# An antibody interface on the helices of a DUF2384 protein

The target, a DUF2384 domain-containing protein from Parashewanella spongiae, presents a largely helical surface where nonpolar patches lie among acidic and basic side chains. An antibody Fv must cover those patches without stranding charges away from water. All structures and binding changes here come from computation, not experiment.

Target: MNLPEANNNESIVGFKAAIKLLSSWDCEEKQIKNILNLDELSFKKFKMSPENALLNNEQLLRVSYLLNIHSALRTVFENPDNVVGFMSMKNNNEFFNGHAPIEILETGKLEDFKNVVDQIDRLILV

Starting Fv: VH: QVQLVQSGAEVKKPGASVKVSCKASGYTFTGRFMVWVRQAPGQGLEWMGDLLYRNDKAFYSENFKGRVTMTRDTSTSTVYMELSSLRSEDTAVYYCARNYFYGRGFSHWGQGTLVTVSS VL: DIQMTQSPSSLSASVGDRVTITCQASQDIMFDVSWYQQKPGKAPKLLIYYAFFLADGVPSRFSGSGSGQDYTLTISSLQPEDFATYYCLQDFTRRSTFGQGTKLEIK

Modelled complex:
């Protein structure tokens, strides 16, 4: 069976977008790999040649959630320092339980990505 | 699926006001923003403003200089756009649309409401 | 306000052609771009969101790319139903801005 050609525009642009965003949240390479569910070889390959990036549908969904998180932060916070800093700062809110939001994403579970979006979104109500 | 159904066409004289409704049908409102966009005949799309549903906070285009007001009625799942001090150049099709997040785009659009302003 | 400069303003093409439409923002908008198709007498239809994700039900011949200030919409093989006007929208600030539109006509 021939697999579809990997001219995956979403993968190429999605990988670049994810790196730009996660780097702005002070993520280390280990965290980025866990968040995107990328193994070491794929991560190094895509970093060297982003034009060769190939993400599966689950990984693209993770990228979509990261963009949703960024959008939610910009709705909640007017100060750019808070928009960038929120994800890397320890948070005593009951859901985050003293962890930085990025640590929750690092678990790699899709449910956690959705829950982080939901928790940020609830801040609008206050 | 989501349907956005707008009120019918209106003919107004200069100086009057118009209030266009946009009703979400088939379920409760699930988007974060209801957006209003207009299009004059033969022209492009013009963003007028949006209403953040959760806290009823609206942001308006400066092009209207306070002539536009957007409100909601959660009990009927309806959002309203009122444009006052109408001018002939306000003749346009007015659309409501909804948006989940910045960058996510306007996923659902109403059918449009033609407002004609003529003397 | 962020300006969105769309080019070209009109384009003639044949079925099967590859078509590229560009939008340039007046500042970095970090992928907060969406693309719309509008046919005469109809509401706009969302094609692409977050600059590169394909909206539900949109054919795979449509794709989006770009970063920073420069974004593109590409139709890889033009179909008869693709003749329409196309708009980009920035939604990075609280005051969204449409590009002026690109009318795609049959050659």
């Amino acid at each position: 069976m021939n697999l579809p050609e990997a001219n995956n525009n979403e993968s190429i642009v999605g990988f670049k977008a994810a790196i730009k965003l996660l780097s702005s949240w002070d993520c280390e390479e280990k965290q980025i790999k866990n968040i995107l569910n990328l193994d070491e070889l794929s991560f190094k390959k895509f970093k060297m040649s982003p034009e060769n990036a190939l993400l599966n549908n689950e990984q693209l969904l993770r990228v979509s959630y990261l963009l949703n998180i960024h959008s939610a932060l910009r709705t909640v916070f007017e100060n750019p320092d808070n928009v960038v800093g929120f994800m890397s700062m320890k948070n005593n809110n009951e859901f985050f339980n003293g962890h930085a939001p990025i640590e929750i994403l690092e678990t790699g579970k899709l449910e956690d990505f959705k829950n982080v979006v939901d928790q940020i979104d609830r801040l609008i109500l206050v | 699926q989501v349907q956005l159904v707008q009120s019918g066409a209106e003919v107004k004289k200069p100086g009057a006001s118009v209030k266009v409704s946009c009703k979400a049908s088939g379920y409760t409102f699930t988007g974060r923003f209801m957006v209003w966009v207009r299009q004059a005949p033969g022209q492009g799309l013009e963003w007028m403003g949006d209403l953040l549903y959760r806290n009823d906070k609206a942001f308006y285009s400066e092009n209207f200089k306070g002539r536009v007001t957007m409100t909601r009625d959660t009990s009927t799942s309806t959002v309203y756009m009122e444009l006052s001090s109408l001018r002939s150049e306000d003749t346009a099709v007015y659309y409501c649309a909804r948006n989940y997040f910045y960058g996510r785009g306007f996923s659902h659009w109403g059918q449009g409401t033609l407002v004609t302003v003529s003397s | 306000d962020i300006q969105m400069t769309q080019s070209p303003s009109s384009l003639s093409a044949s079925v099967g052609d590859r078509v590229t439409i560009t939008c340039q923002a007046s500042q970095d908008i970090m992928f907060d771009v969406s693309w719309y198709q509008q046919k005469p007498g109809k509401a706009p239809k969302l094609l692409i969101y977050y600059a590169f994700f394909l909206a539900d039900g949109v054919p795979s011949r449509f794709s989006g790319s770009g970063s920073g200030q420069d974004y593109t919409l590409t139709i890889s093989s033009l179909q008869p139903e693709d003749f329409a006007t196309y708009y980009c929208l920035q939604d990075f600030t609280r005051r969204s801005t449409f590009g002026q539109g690109t009318k795609l006509e049959i050659k």

Numbering is sequential along each chain. Antibody residues are marked heavy or light; all others belong to the target.

## CDR-H3 and the light-chain surface

Round 1 combines heavy F101L and light F52L, and the starting design is predicted to remain by far the better binder. Originally, heavy F101 rests against N68, S71 and V117, while light F52 covers V13, G14, A17 and L67. The variant yields no reliable pose, so its contacts are unknown.

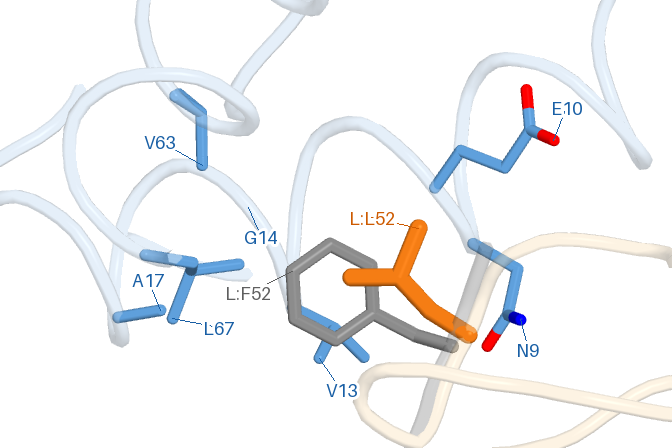
Light F52L near target V13, A17 and L67, with the old side chain gray, the new orange and target residues blue. Throughout, dashed lines are the polar contacts of just the one model drawn; a bond that most other predictions lack is treated as absent in the text.

In round 2, the light M30W and F52Y variant is predicted to bind much worse and is dropped. Light M30 originally lies against K20 and L21. Both replacements are bulkier and could crowd the helices, but again no trustworthy pose emerges.

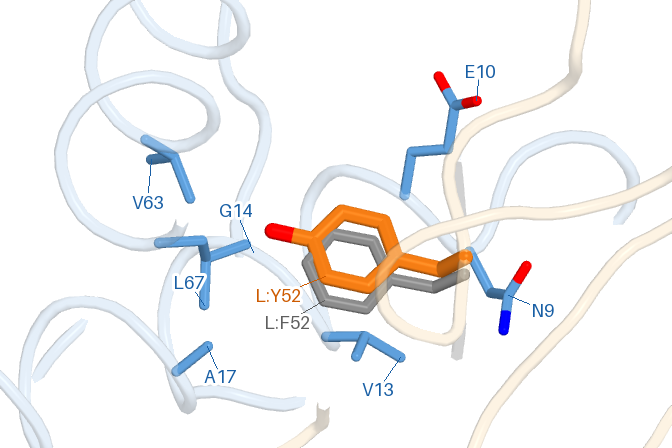
Light F52Y near target V13, G14, A17 and L67.

When round 3 introduces heavy F29L and G103K, the modelled complex is tighter, and both are kept. Position 29 makes no lasting contact either way, and the new lysine only brushes N68. Heavy Y102, however, gains Y65 and shifts its backbone hydrogen bond from S71 to N68. Replacing a flexible glycine may reshape CDR-H3, though neither swap is tested alone.

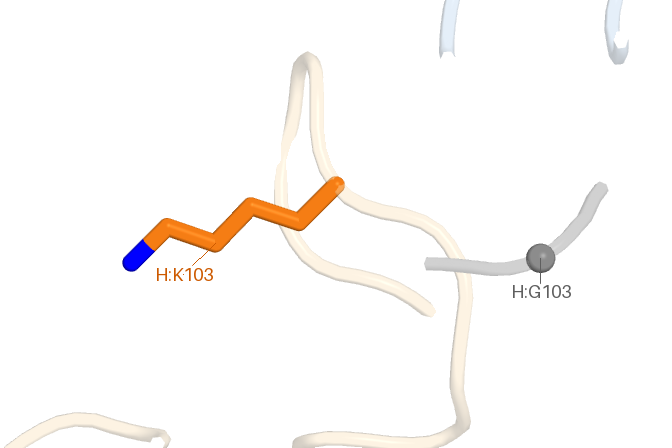
Heavy G103K, with the old binder overlaid on the new pose and no target residue close enough to draw.

For heavy F101I with light F52L in round 4, the predicted change in binding is a large decrease, and both are discarded. Heavy 101 moves from D118 to I124. Light 52 gives up G14, A17 and L67, touching only E10 and V13, which suggests that leucine cannot span the ring's patch.

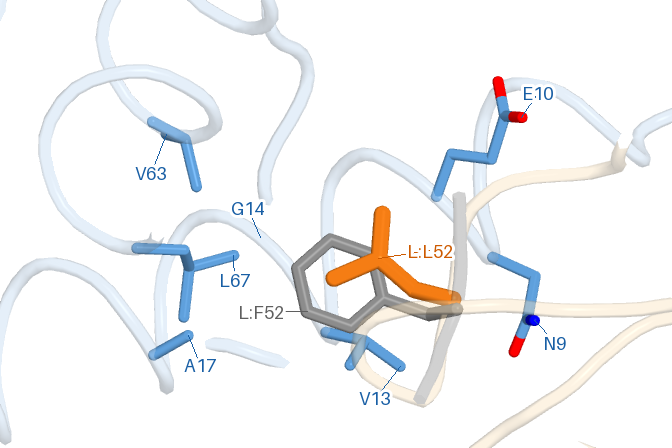
Light F52L beside target E10, V13, A17 and L67.

## The central helix and its neighbours

With heavy Y102D and light D32H in round 5, the best design so far is predicted to be outperformed, so both carry forward. Heavy 102 retains Y65 but loses K114 and its N68 hydrogen bond. Light D32 only grazed S71, whereas histidine nestles against L67, H70 and S71 and hydrogen-bonds to H70. A mostly neutral ring plausibly suits this spot better than a carboxylate.

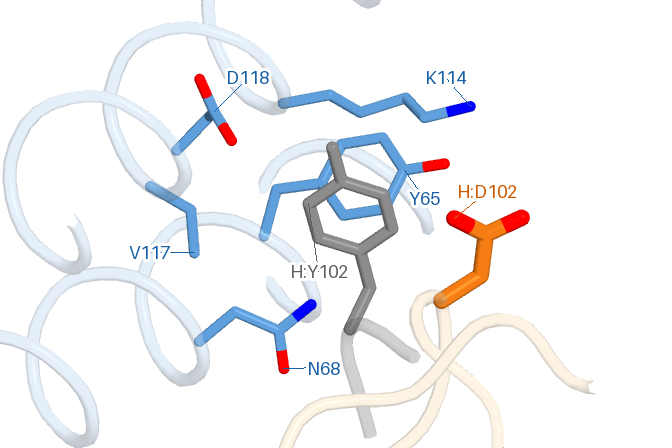
Heavy Y102D near target Y65, N68 and K114.

Round 6's heavy F33K and D102Y variant brings no predicted gain or loss and is set aside. Heavy 33 loses a marginal touch on T75, while the restored tyrosine regains K114 and N68. This hints that light H32 mattered more in round 5, although the accompanying lysine clouds the comparison.

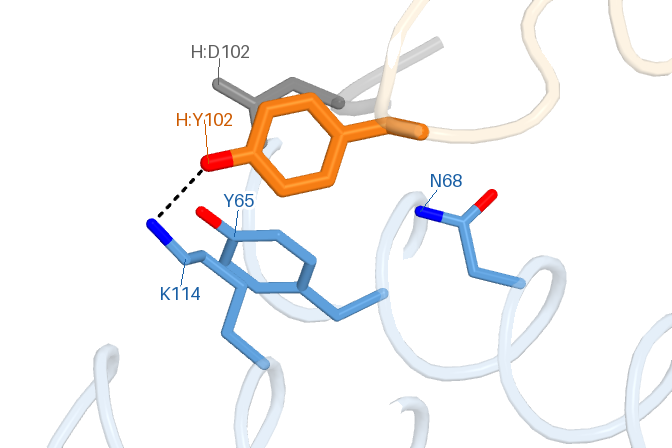
Heavy D102Y near target Y65, N68 and K114.

When light F31L enters in round 7, the computed complex is far weaker, and phenylalanine stays. The ring lay against A17 and K20; leucine touches V13 instead. Light D28 also loses its K20 salt bridge and light F52 loses A17, so the ring may help seat its neighbours.

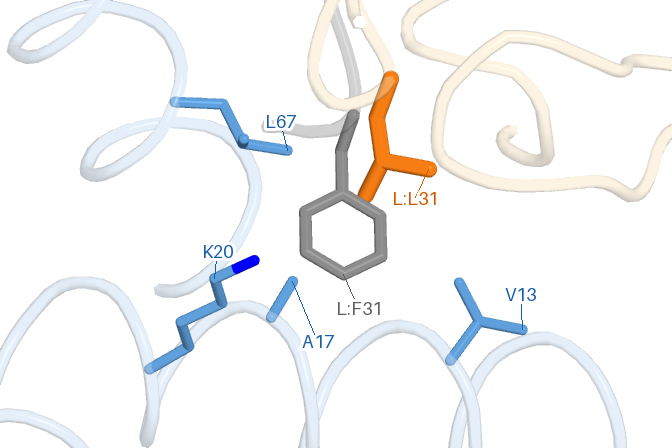
Light F31L beside target V13, A17 and K20.

Round 8 pairs heavy N99T with light H32D, and predicted binding falls sharply, so neither is retained. Heavy 99 makes no persistent contact in either form. Aspartate surrenders L67 and H70 and merely skims S71. This agrees with round 5, though an indirect effect of the threonine remains possible.

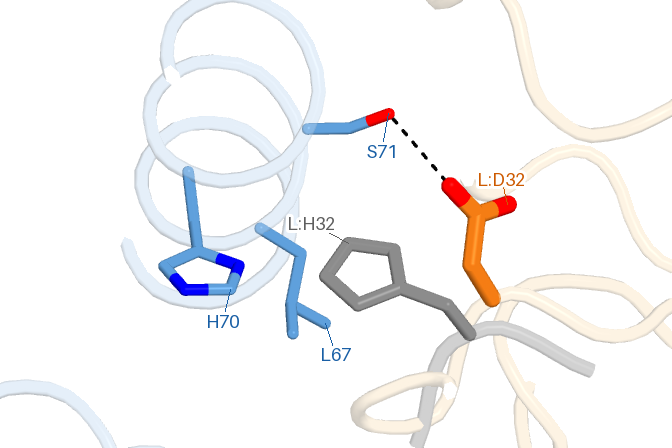
Light H32D beside target L67, H70 and S71.

## The C-terminal helix and the light-chain loops

If round 9's heavy R32Q and N55Q go ahead, the best design so far is expected to remain the better binder; both are dropped. Arginine hydrogen-bonds to S71, touches A72 and forms a salt bridge with D121, while the shorter, neutral glutamine holds no lasting contact. Heavy 55 also loses its hydrogen bond to the I124 backbone, so either swap could be responsible.

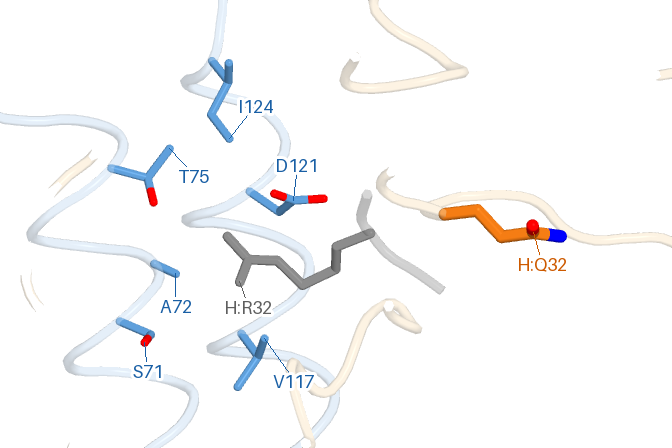
Heavy R32Q near target S71, A72 and D121.

The light F52L variant of round 10 is predicted to bind worse and is rejected. Leucine again trades G14, A17 and L67 for E10, and light Y50 loses hydrogen bonds to the L67 and N68 backbone. Isolated here, the swap suggests that a flat ring fits best over the small glycine and alanine.

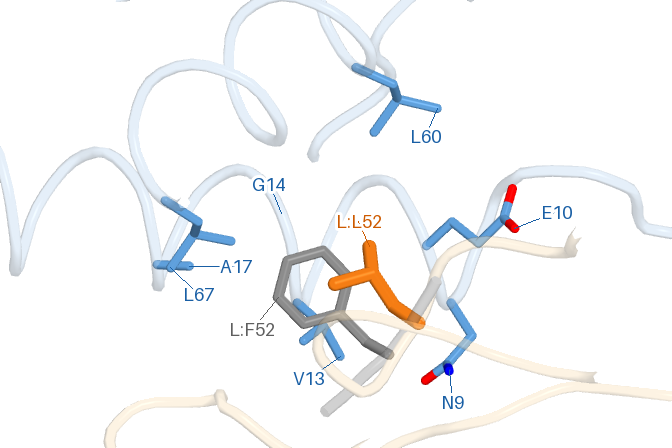
Light F52L near target E10, V13, G14, A17 and L67.

When round 11 introduces heavy N55W, the modelled complex is tighter, and the swap is kept. Asparagine offered a hydrogen bond to the I124 backbone; tryptophan spreads across D121, R122, I124 and L125, while heavy R54 leaves D121 and R122. Covering this partly nonpolar helix end apparently outweighs the lost bond.

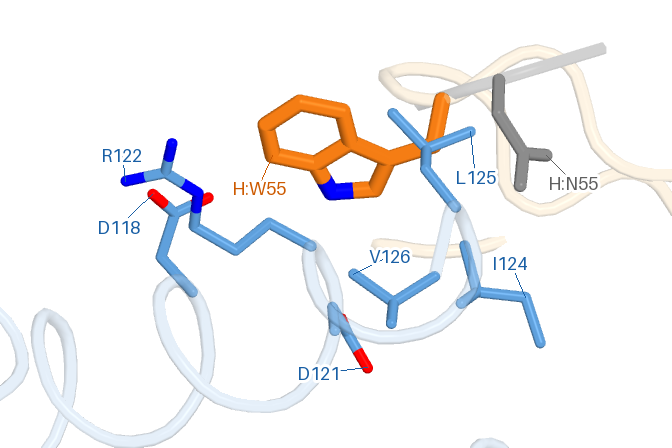
Heavy N55W beside target D121, R122, I124 and L125.

For heavy F101L with light H32L in round 12, the predicted change in binding is negligible, and neither is adopted. Heavy 101 lets go of Y65, N68, K114 and V117, while light 32 still touches H70 and S71 without its hydrogen bond. The contacts do not explain this tolerance, but neither ring appears essential here.

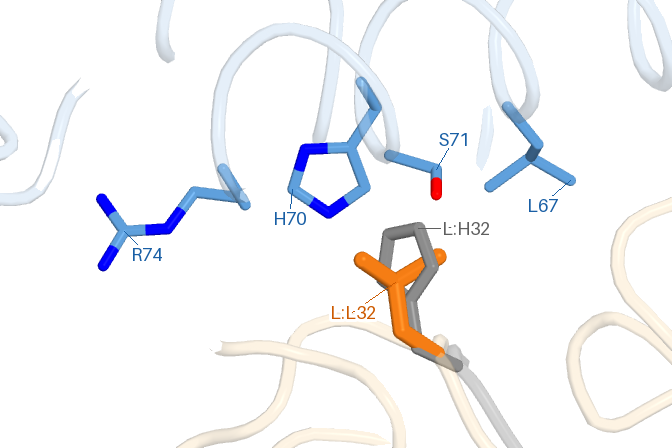
Light H32L near target H70 and S71.

With light F92Y in round 13, the best design so far is predicted to be matched, and it stands. Both rings lie against R74, and tyrosine adds hydrogen bonds to it. These may simply replace bonds to water.

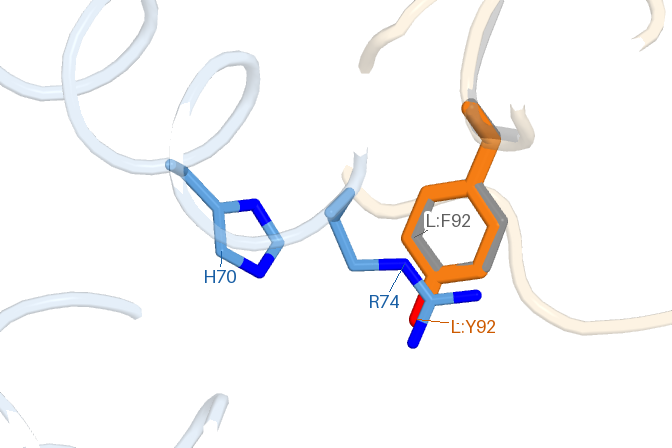
Light F92Y beside target H70 and R74.

Round 14's light Y50F and F52D variant is predicted to bind much worse and is dropped. Light 50 loses its hydroxyl and its hydrogen bonds to L67 and N68, and light 52 brings a charge to a nonpolar patch. The pose changes, placing both residues by K20, and the two effects cannot be separated.

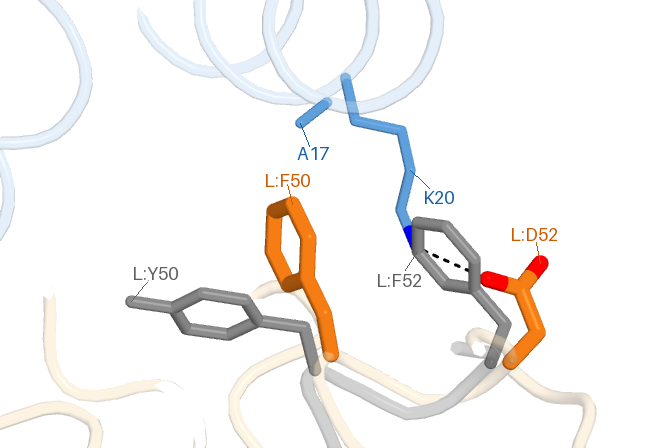
Light Y50F and F52D near target A17 and K20, with the old binder overlaid on the new pose.

## The resulting interface

The best design overall comes from round 11 and carries heavy F29L, N55W, Y102D and G103K with light D32H. It is predicted to bind far better than the start, through a confidently modelled interface.

Final Fv: VH: QVQLVQSGAEVKKPGASVKVSCKASGYTLTGRFMVWVRQAPGQGLEWMGDLLYRWDKAFYSENFKGRVTMTRDTSTSTVYMELSSLRSEDTAVYYCARNYFDKRGFSHWGQGTLVTVSS VL: DIQMTQSPSSLSASVGDRVTITCQASQDIMFHVSWYQQKPGKAPKLLIYYAFFLADGVPSRFSGSGSGQDYTLTISSLQPEDFATYYCLQDFTRRSTFGQGTKLEIK

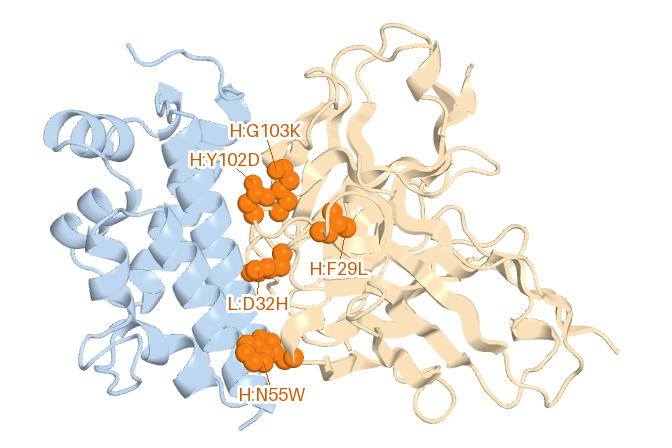
The final complex, with the target pale blue, the binder pale orange and changed side chains as orange spheres.

The predictions favor phenylalanine at light 31 and 52, covering the patch around V13, G14, A17 and L67, and tryptophan at heavy 55, across R122, I124 and L125. Single swaps support each choice. Paired swaps point more tentatively to an uncharged residue at light 32 beside H70, tyrosine at light 50 bonding to L67 and N68, and arginine at heavy 32 opposite D121. Heavy L29 and K103 help as a pair, while heavy 102 and light 92 appear to allow some choice.

The predictions disfavor leucine at light 31 or 52 and, less certainly, aspartate at light 32 or 52. Extra hydrogen bonds to R74 bring no predicted gain.